Editing a minibinder against a Cytophagales receiver domain

Our starting design was a 69-residue minibinder that laid two helices and a leading loop against its target, a response regulator receiver domain-containing protein from Cytophagales. Every structure and outcome you will hear about was computed, so each statement about binding is a prediction from a modelled interface and not a measurement.

The target sequence was MNEANTVIYMADDDADDRYFMRLSLQHVYSSVTIVEAMDGPELLALLGNWSQTPKAQPIQVILLDMNMPKLNGLETLRALKANPLLRHIPAVILSTDAQPAQIAIAYQTGASQYLEKPVSYSGLDQIAQTIRSYYIANRID

The binder began as MSILDRMTDEDLEDFKARTRRDIRFAKEAGAPPDTVALQERVARVLFREIDEAFARNRERRRRGLPPRR

Modelled complex:
Amino acid sequence: MNEANTVIYMADDDADDRYFMRLSLQHVYSSVTIVEAMDGPELLALLGNWSQTPKAQPIQVILLDMNMPKLNGLETLRALKANPLLRHIPAVILSTDAQPAQIAIAYQTGASQYLEKPVSYSGLDQIAQTIRSYYIANRID
Amino acid sequence: MSILDRMTDEDLEDFKARTRRDIRFAKEAGAPPDTVALQERVARVLFREIDEAFARNRERRRRGLPPRR
Repeated sequence: MNEANTVIYMADDDADDRYFMRLSLQHVYSSVTIVEAMDGPELLALLGNWSQTPKAQPIQVILLDMNMPKLNGLETLRALKANPLLRHIPAVILSTDAQPAQIAIAYQTGASQYLEKPVSYSGLDQIAQTIRSYYIANRID
Repeated sequence: MSILDRMTDEDLEDFKARTRRDIRFAKEAGAPPDTVALQERVARVLFREIDEAFARNRERRRRGLPPRR
């Protein structure tokens, strides 16, 4: 129903990955607004503008692809968590890589979750439902 | 209508399994205790919702209705 202007930010340099994730998020929550960035610097610039906008709509979660040019997902996460105006926003790392050391560093840096990117529509819908359950349905109302 | 109602029993089972695996990975990776506790707390709510979807799928089959898609 109307969770008026539920806002998610997403950074991923792969346009297809952004497109399919957006479709799945809209599938589980049709009123979601998704602000997309192609890399870490663009995401940080968008969030900088958001943080300086009076009455800006709260951001429910930031989705970060691990592999991005310029600043990868972990470097971007570090920048987010170093910023007092942004560190409160949950950040989820999405990766094709499930190496224990990388997962550990992500959580040590402040990730709320580290999720493996699926290769199927059903898997994408499951990720989207996870995001809805963890960061939208239980935090808004 | 919940997206869970569009999932087959097999999809719902897989969803539970993936959720358990993700939490296990967080624990093994040494995620902060509060982070793991939050993931576990929300997973319990999610699993209850999944079980309700299982029940709705079973009731539809009992009544001869097609799976929701």

The binder's leading loop rested Ile3 and Met7 on the target around His27, Val28 and Asp125. Along its first helix, Asp11, Asp14, Phe15 and Arg18 gathered around the target's Gln126, Arg21 formed a salt bridge with the target's Glu116, and Phe25, Ala26 and Ala29 covered a patch made of the target's Ile103, Ala104 and Tyr107. The second helix ran back, presenting Thr35, Gln39 and Val42 to the target between Tyr107 and Tyr134. Each round made one edit to the best design so far, which I will call the parent sequence.

We began with R18M, and what it produced was far weaker predicted binding. Arg18, in the binder's first helix, had formed a hydrogen bond with the target's Gln126, and with methionine there the binder could not be placed reliably. Methionine keeps much of arginine's length but has neither its charge nor its hydrogen bond donors, so it may be a poor fit for this polar neighborhood.

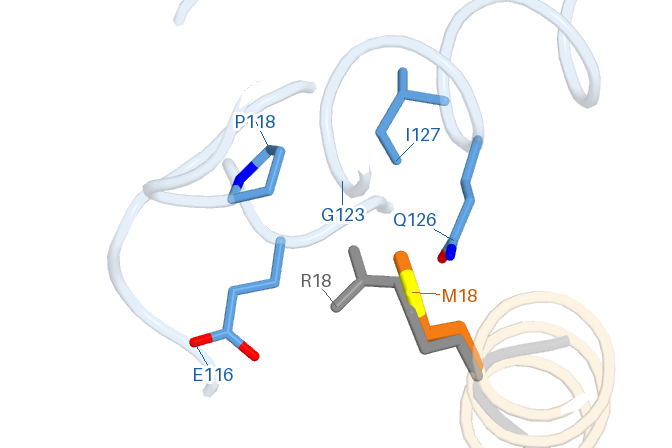
R18M near the target's Glu116, Gln126 and Ile127, with the old side chain gray, the new one orange and the target's residues blue. Dashes in these pictures mark polar contacts in a single prediction; some don't hold up in repeat predictions, and the text doesn't count them.

Next came E49R, whose computed effect on binding was neutral. Glu49, in the second helix, had only grazed the target's Gln129 and Ser133, and arginine made no lasting contact. A charge reversal that passed unnoticed suggested that the sign of the charge mattered little at this edge. The parent sequence stayed as it was.

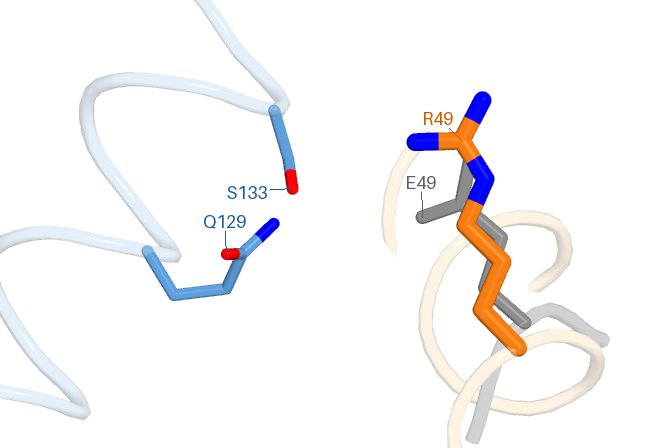
E49R beside the target's Gln129 and Ser133.

For the P32S variant, predicted affinity fell far below that of the parent sequence. Pro32, in the loop between the binder's helices, had just brushed the target's Tyr107, yet the serine version found no dependable binding position. So faint a contact does not explain the loss. Proline restricts the backbone, and it may have held the turn in shape.

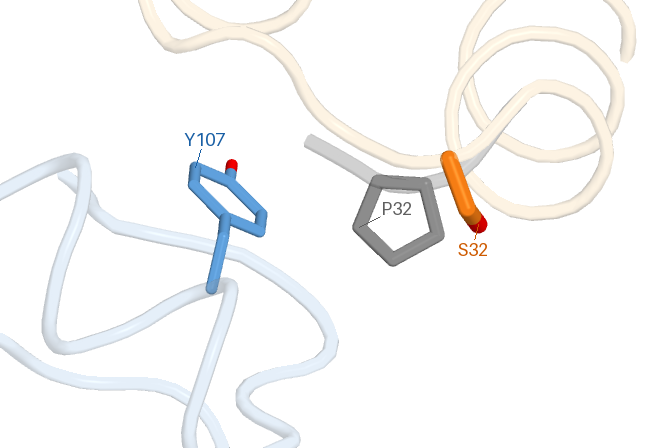
P32S beside the target's Tyr107.

What L4Q produced was a much weaker modelled interaction. Leu4, in the leading loop, had made only glancing contact with the target's Gln129, and with glutamine the arrangement of the complex became uncertain. Possibly the hydrophobic leucine helped organize the binder's own loop, though the target contacts cannot tell us.

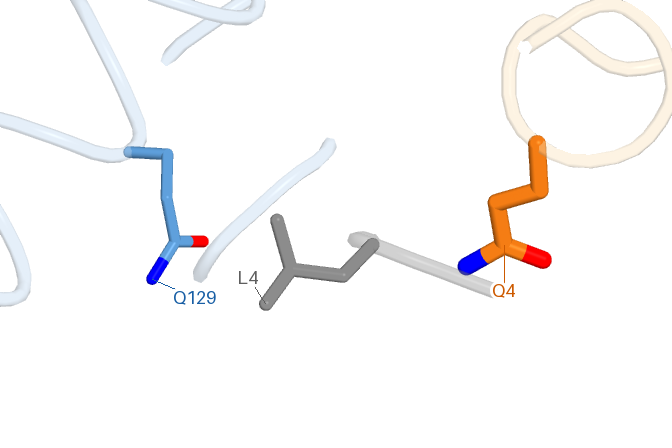
L4Q beside the target's Gln129.

The following round tried F15L, and its predicted effect was strongly unfavorable. Phe15, in the first helix, had lain against the target's Gln126 and Gln129, whereas the leucine variant had no convincing placement. Leucine is hydrophobic too, so the likely loss was the broad, flat ring, a shape that can rest across glutamine side chains.

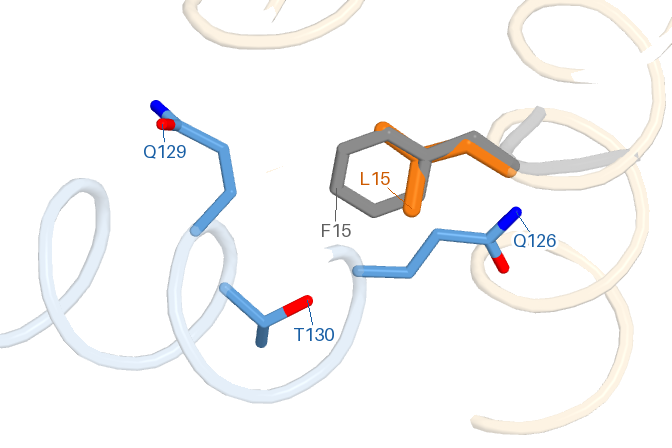
F15L with the target's Gln126, Gln129 and Thr130.

With A26V, expected affinity fell relative to the parent sequence. Ala26, in the first helix, had nestled against the target's Tyr107. The variant docked in a different way, with Val26 only skimming the target's Ala82. I would infer that the original arrangement left too little room beside the tyrosine for a branched side chain.

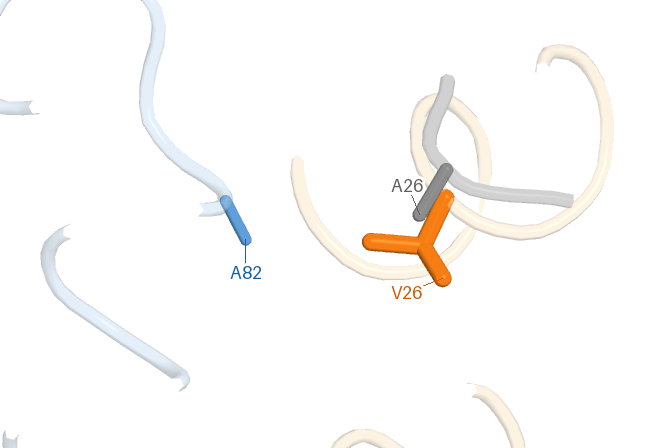
A26V with the target's Ala82.

The edit L46V produced far weaker binding in the prediction. Leu46, in the second helix, had been in light contact with the target's Gln129 and Ser133, and the valine variant settled into no trustworthy complex. Those contacts hardly account for it. Valine is shorter and less comfortable in a helix, so the binder's own structure may have suffered.

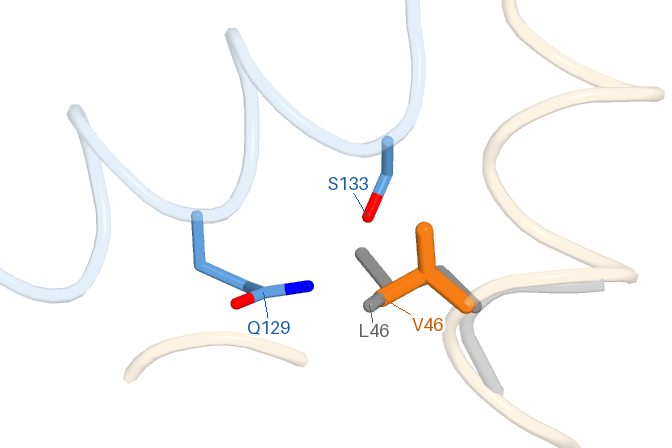
L46V beside the target's Gln129 and Ser133.

Then came T35I, with a favorable effect on predicted binding. Thr35, early in the second helix, had leaned on the target's Tyr107, and isoleucine did the same. Both residues branch close to the backbone, but isoleucine has no hydroxyl and more hydrocarbon, which plausibly made a better partner for the aromatic ring. This variant became the parent sequence.

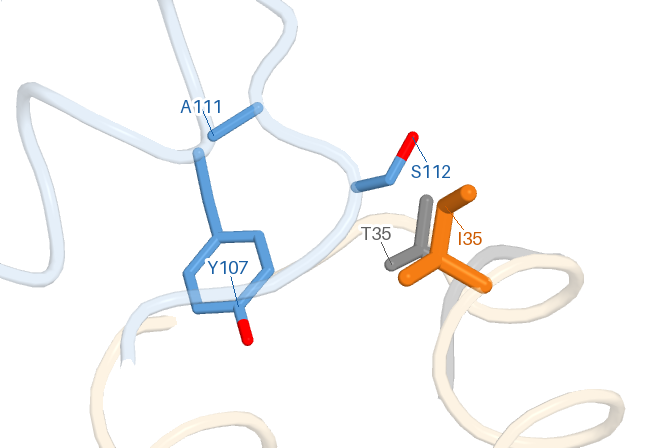
T35I with the target's Tyr107, Ala111 and Ser112.

For D22Q, computed affinity dropped below that of the new parent sequence. Asp22, in the first helix, had sat against the target's Leu115, and glutamine kept that contact. Elsewhere the binder's Asp14 regained a hydrogen bond to the target's Gln126, so the contacts do not explain the decline. The shorter side chain or its negative charge may have suited the spot better, and Asp22 stayed.

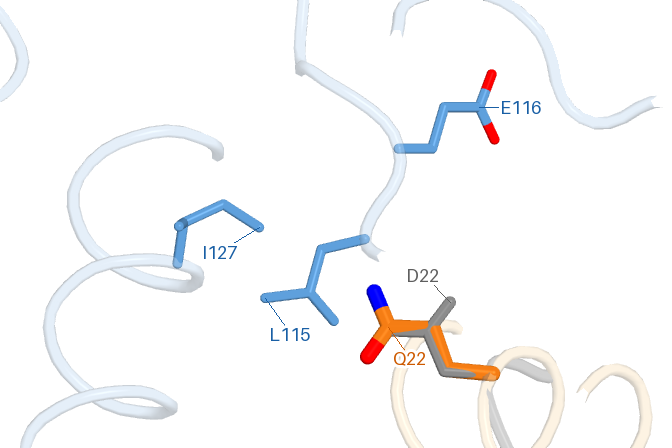
D22Q with the target's Leu115, Glu116 and Ile127.

What F15Y produced was essentially unaltered predicted binding. Tyrosine kept the phenylalanine's contact with the target's Gln126 and Gln129, and added hydrogen bonds to the side chain of Thr130 and the backbones of Gln126 and Thr130. Meanwhile the binder's Arg18 lost its hydrogen bond to Gln126, so gains and losses may have cancelled. That also suggested the earlier methionine at position 18 had cost more than that bond alone. The parent sequence kept Phe15.

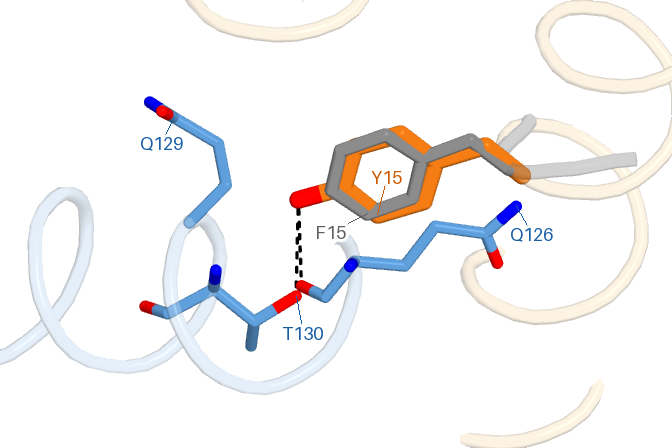
F15Y with the target's Gln126, Gln129 and Thr130.

We then had I3V, and its modelled effect on binding was very unfavorable. In the parent sequence, Ile3 of the leading loop had rested on the target's Val28, Asp125 and Gln129. With valine, no binding position could be assigned with confidence. Valine is only one carbon smaller, but that extra reach may have been what fastened the loop to the target.

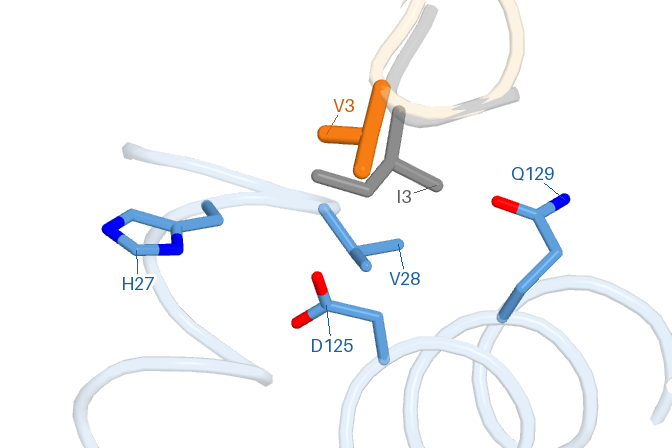
I3V with the target's His27, Val28, Asp125 and Gln129.

For the E49S variant, predicted affinity fell steeply. Glu49 had been only at the fringe of the target's Gln129 and Ser133, but the serine version lacked a reliable docking position. Since arginine had been tolerated here, losing the negative charge was an unlikely cause. Glutamate and arginine are both long, charged and at home in helices, so serine may have undermined the binder's second helix.

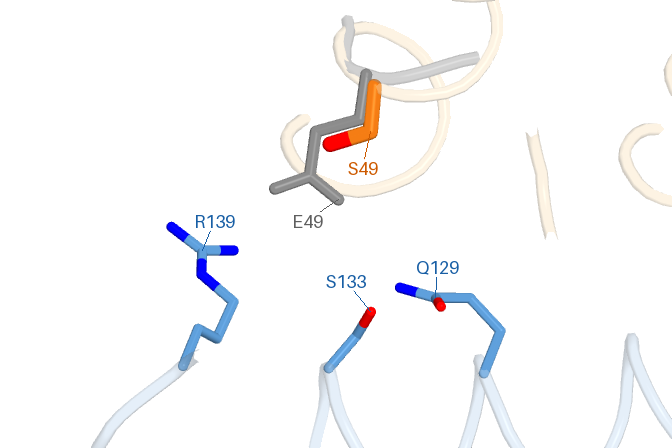
E49S near the target's Gln129, Ser133 and Arg139.

What came of D11M was much weaker expected binding. Asp11, in the first helix, had made a hydrogen bond to the target's Ser122, along with a backbone hydrogen bond involving the target's Gln126. The methionine variant gave no credible complex. A short carboxylate is a good partner for a serine hydroxyl, and a longer, nonpolar side chain presumably could not stand in for it.

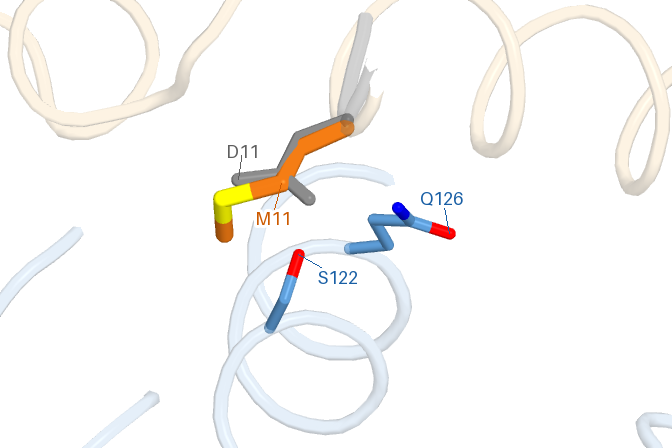
D11M with the target's Ser122 and Gln126.

The next edit was L38H, and its predicted effect was strongly favorable. Leu38, in the second helix, had held no consistent contact with the target. Histidine formed hydrogen bonds to the backbone of the target's Tyr134 and Asn138, and lay against Tyr134 and Ile140. Its ring offers both a flat surface and polar nitrogens, which probably suited this place where a target helix gives way to a loop. The variant, carrying both T35I and L38H, became the parent sequence.

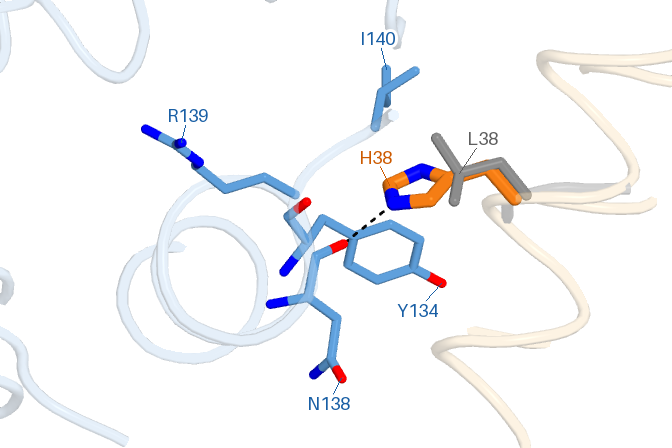
L38H with the target's Tyr134, Asn138, Arg139 and Ile140.

With F15G, computed affinity fell a long way below that of the parent sequence. Where phenylalanine had covered the target's Gln126 and Gln129, glycine scarcely reached Gln126. The binder's Arg18 also lost its hydrogen bond to Gln126, and His38 lost its bond to the backbone of the target's Tyr134. Removing the ring, and putting flexible glycine in a helix, apparently loosened the interface well beyond the edited position.

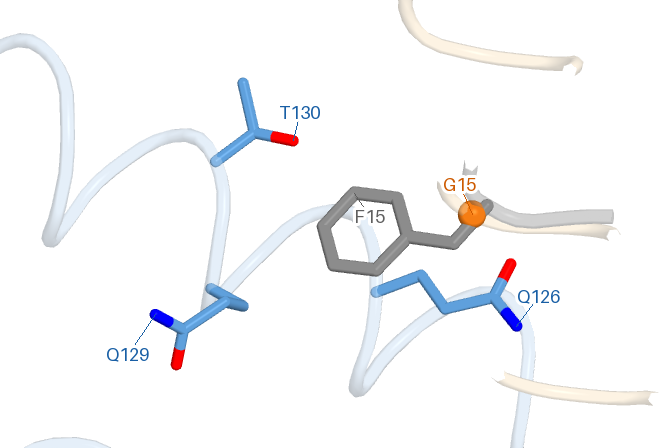
F15G with the target's Gln126, Gln129 and Thr130.

What I35M produced was far weaker modelled binding. In this parent sequence, Ile35 had been tucked against the target's Tyr107 and Ser112, while the methionine variant could not be positioned with any certainty. Hydrophobicity alone was evidently not enough. The compact, branched shape shared by isoleucine and threonine may have fitted better than a long, flexible chain.

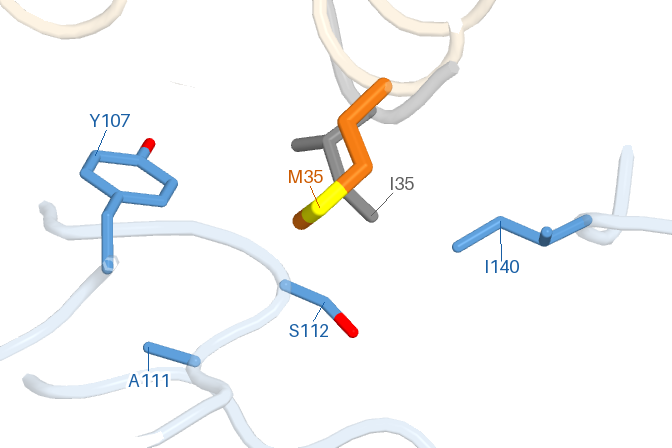
I35M with the target's Tyr107, Ala111, Ser112 and Ile140.

Another round brought Q39L, with a heavily unfavorable effect on predicted binding. Gln39, in the second helix, had formed hydrogen bonds to the target's Tyr107 and to the backbone of Ser112. It had also pressed against the target's Gln113 and Tyr134, with a backbone hydrogen bond involving the latter. Leucine left the complex unresolved, probably because it brought bulk without an amide to satisfy those polar partners.

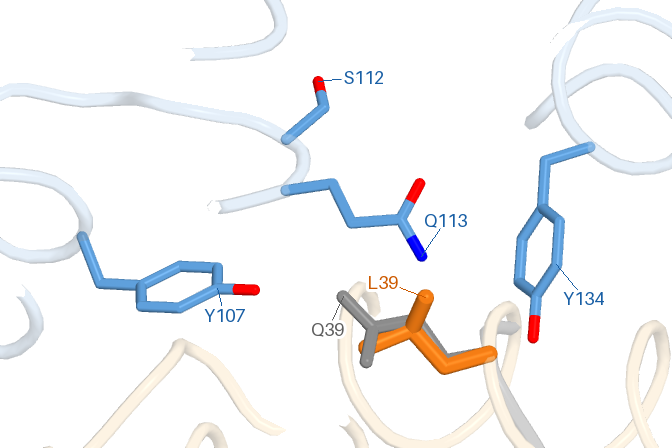
Q39L with the target's Tyr107, Ser112, Gln113 and Tyr134.

For Q39S, expected affinity dropped sharply against the parent sequence, and again no dependable arrangement emerged. Serine can form hydrogen bonds, but it was probably too short to span the target's Tyr107 and Ser112 or to fill the space by Gln113 and Tyr134. Together with leucine, it suggested that this position needed glutamine's length and polarity at once.

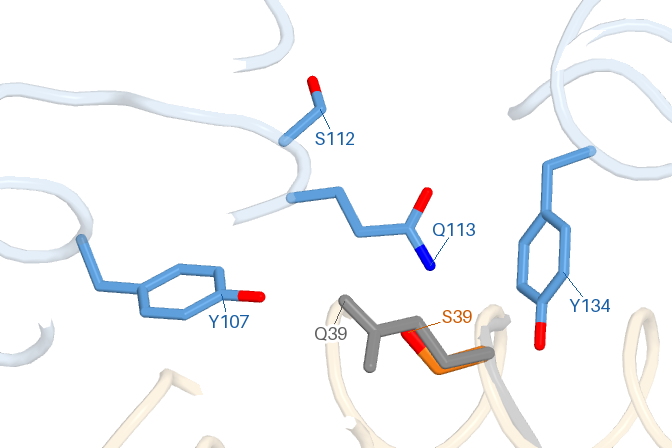
Q39S with the target's Tyr107, Ser112, Gln113 and Tyr134.

The edit I35K produced weaker predicted binding. Lysine gave up isoleucine's contact with the target's Tyr107, lying instead along Ala111 and Ser112 and forming hydrogen bonds to the backbone of Gly110 and Ala111. Those bonds may have made it less damaging than methionine, but they apparently did not repay the loss of a compact contact with the tyrosine ring. Ile35 stayed.

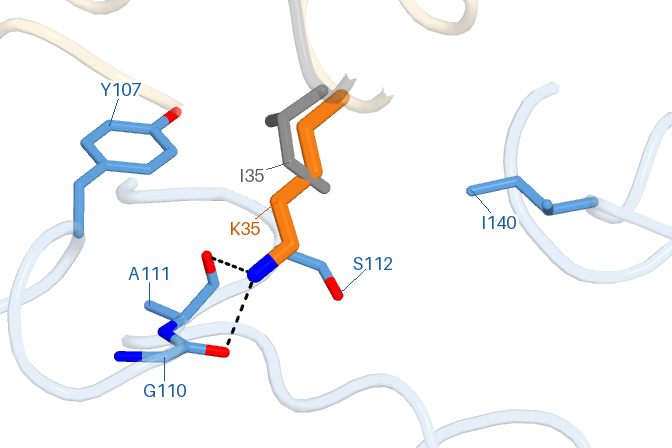
I35K with the target's Tyr107, Gly110, Ala111 and Ser112.

The best design overall was therefore the one carrying T35I and L38H. It had a confidently modelled interface and was predicted to bind far better than the starting design.

Its sequence was MSILDRMTDEDLEDFKARTRRDIRFAKEAGAPPDIVAHQERVARVLFREIDEAFARNRERRRRGLPPRR

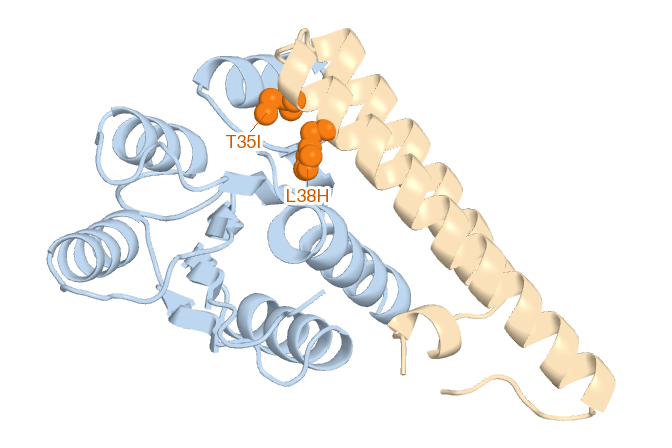
The whole final complex, with the target pale blue, the binder pale orange and the side chains changed by T35I and L38H as orange spheres.

So what does this target want from a binder? Along the second helix, the predictions favored a compact, branched hydrophobe at position 35 against the target's Tyr107, histidine at 38 to meet the backbone of Tyr134 and Asn138, and glutamine at 39 to bridge Tyr107 and Ser112. Along the first helix, they favored aspartate at 11 for the target's Ser122, an aromatic ring at 15 over Gln126 and Gln129, arginine at 18, aspartate at 22 and a small alanine at 26. In the leading loop, they favored the full reach of isoleucine at position 3. The binder's Arg21 salt bridge and the contacts of Phe25, Ala29 and Val42 persisted in the final model, but were never tested.

The predictions disfavored nonpolar replacements at binder positions 11, 18 and 39, smaller side chains at 3, 15 and 39, added bulk at 26, and long, flexible residues at 35. They also favored keeping Leu4, Pro32, Leu46 and a long charged residue at 49, which hardly met the target but may have supported the binder's shape. And new hydrogen bonds did not guarantee better predicted binding: they accompanied a gain when an idle position was brought into the interface, but not when an existing contact was traded away.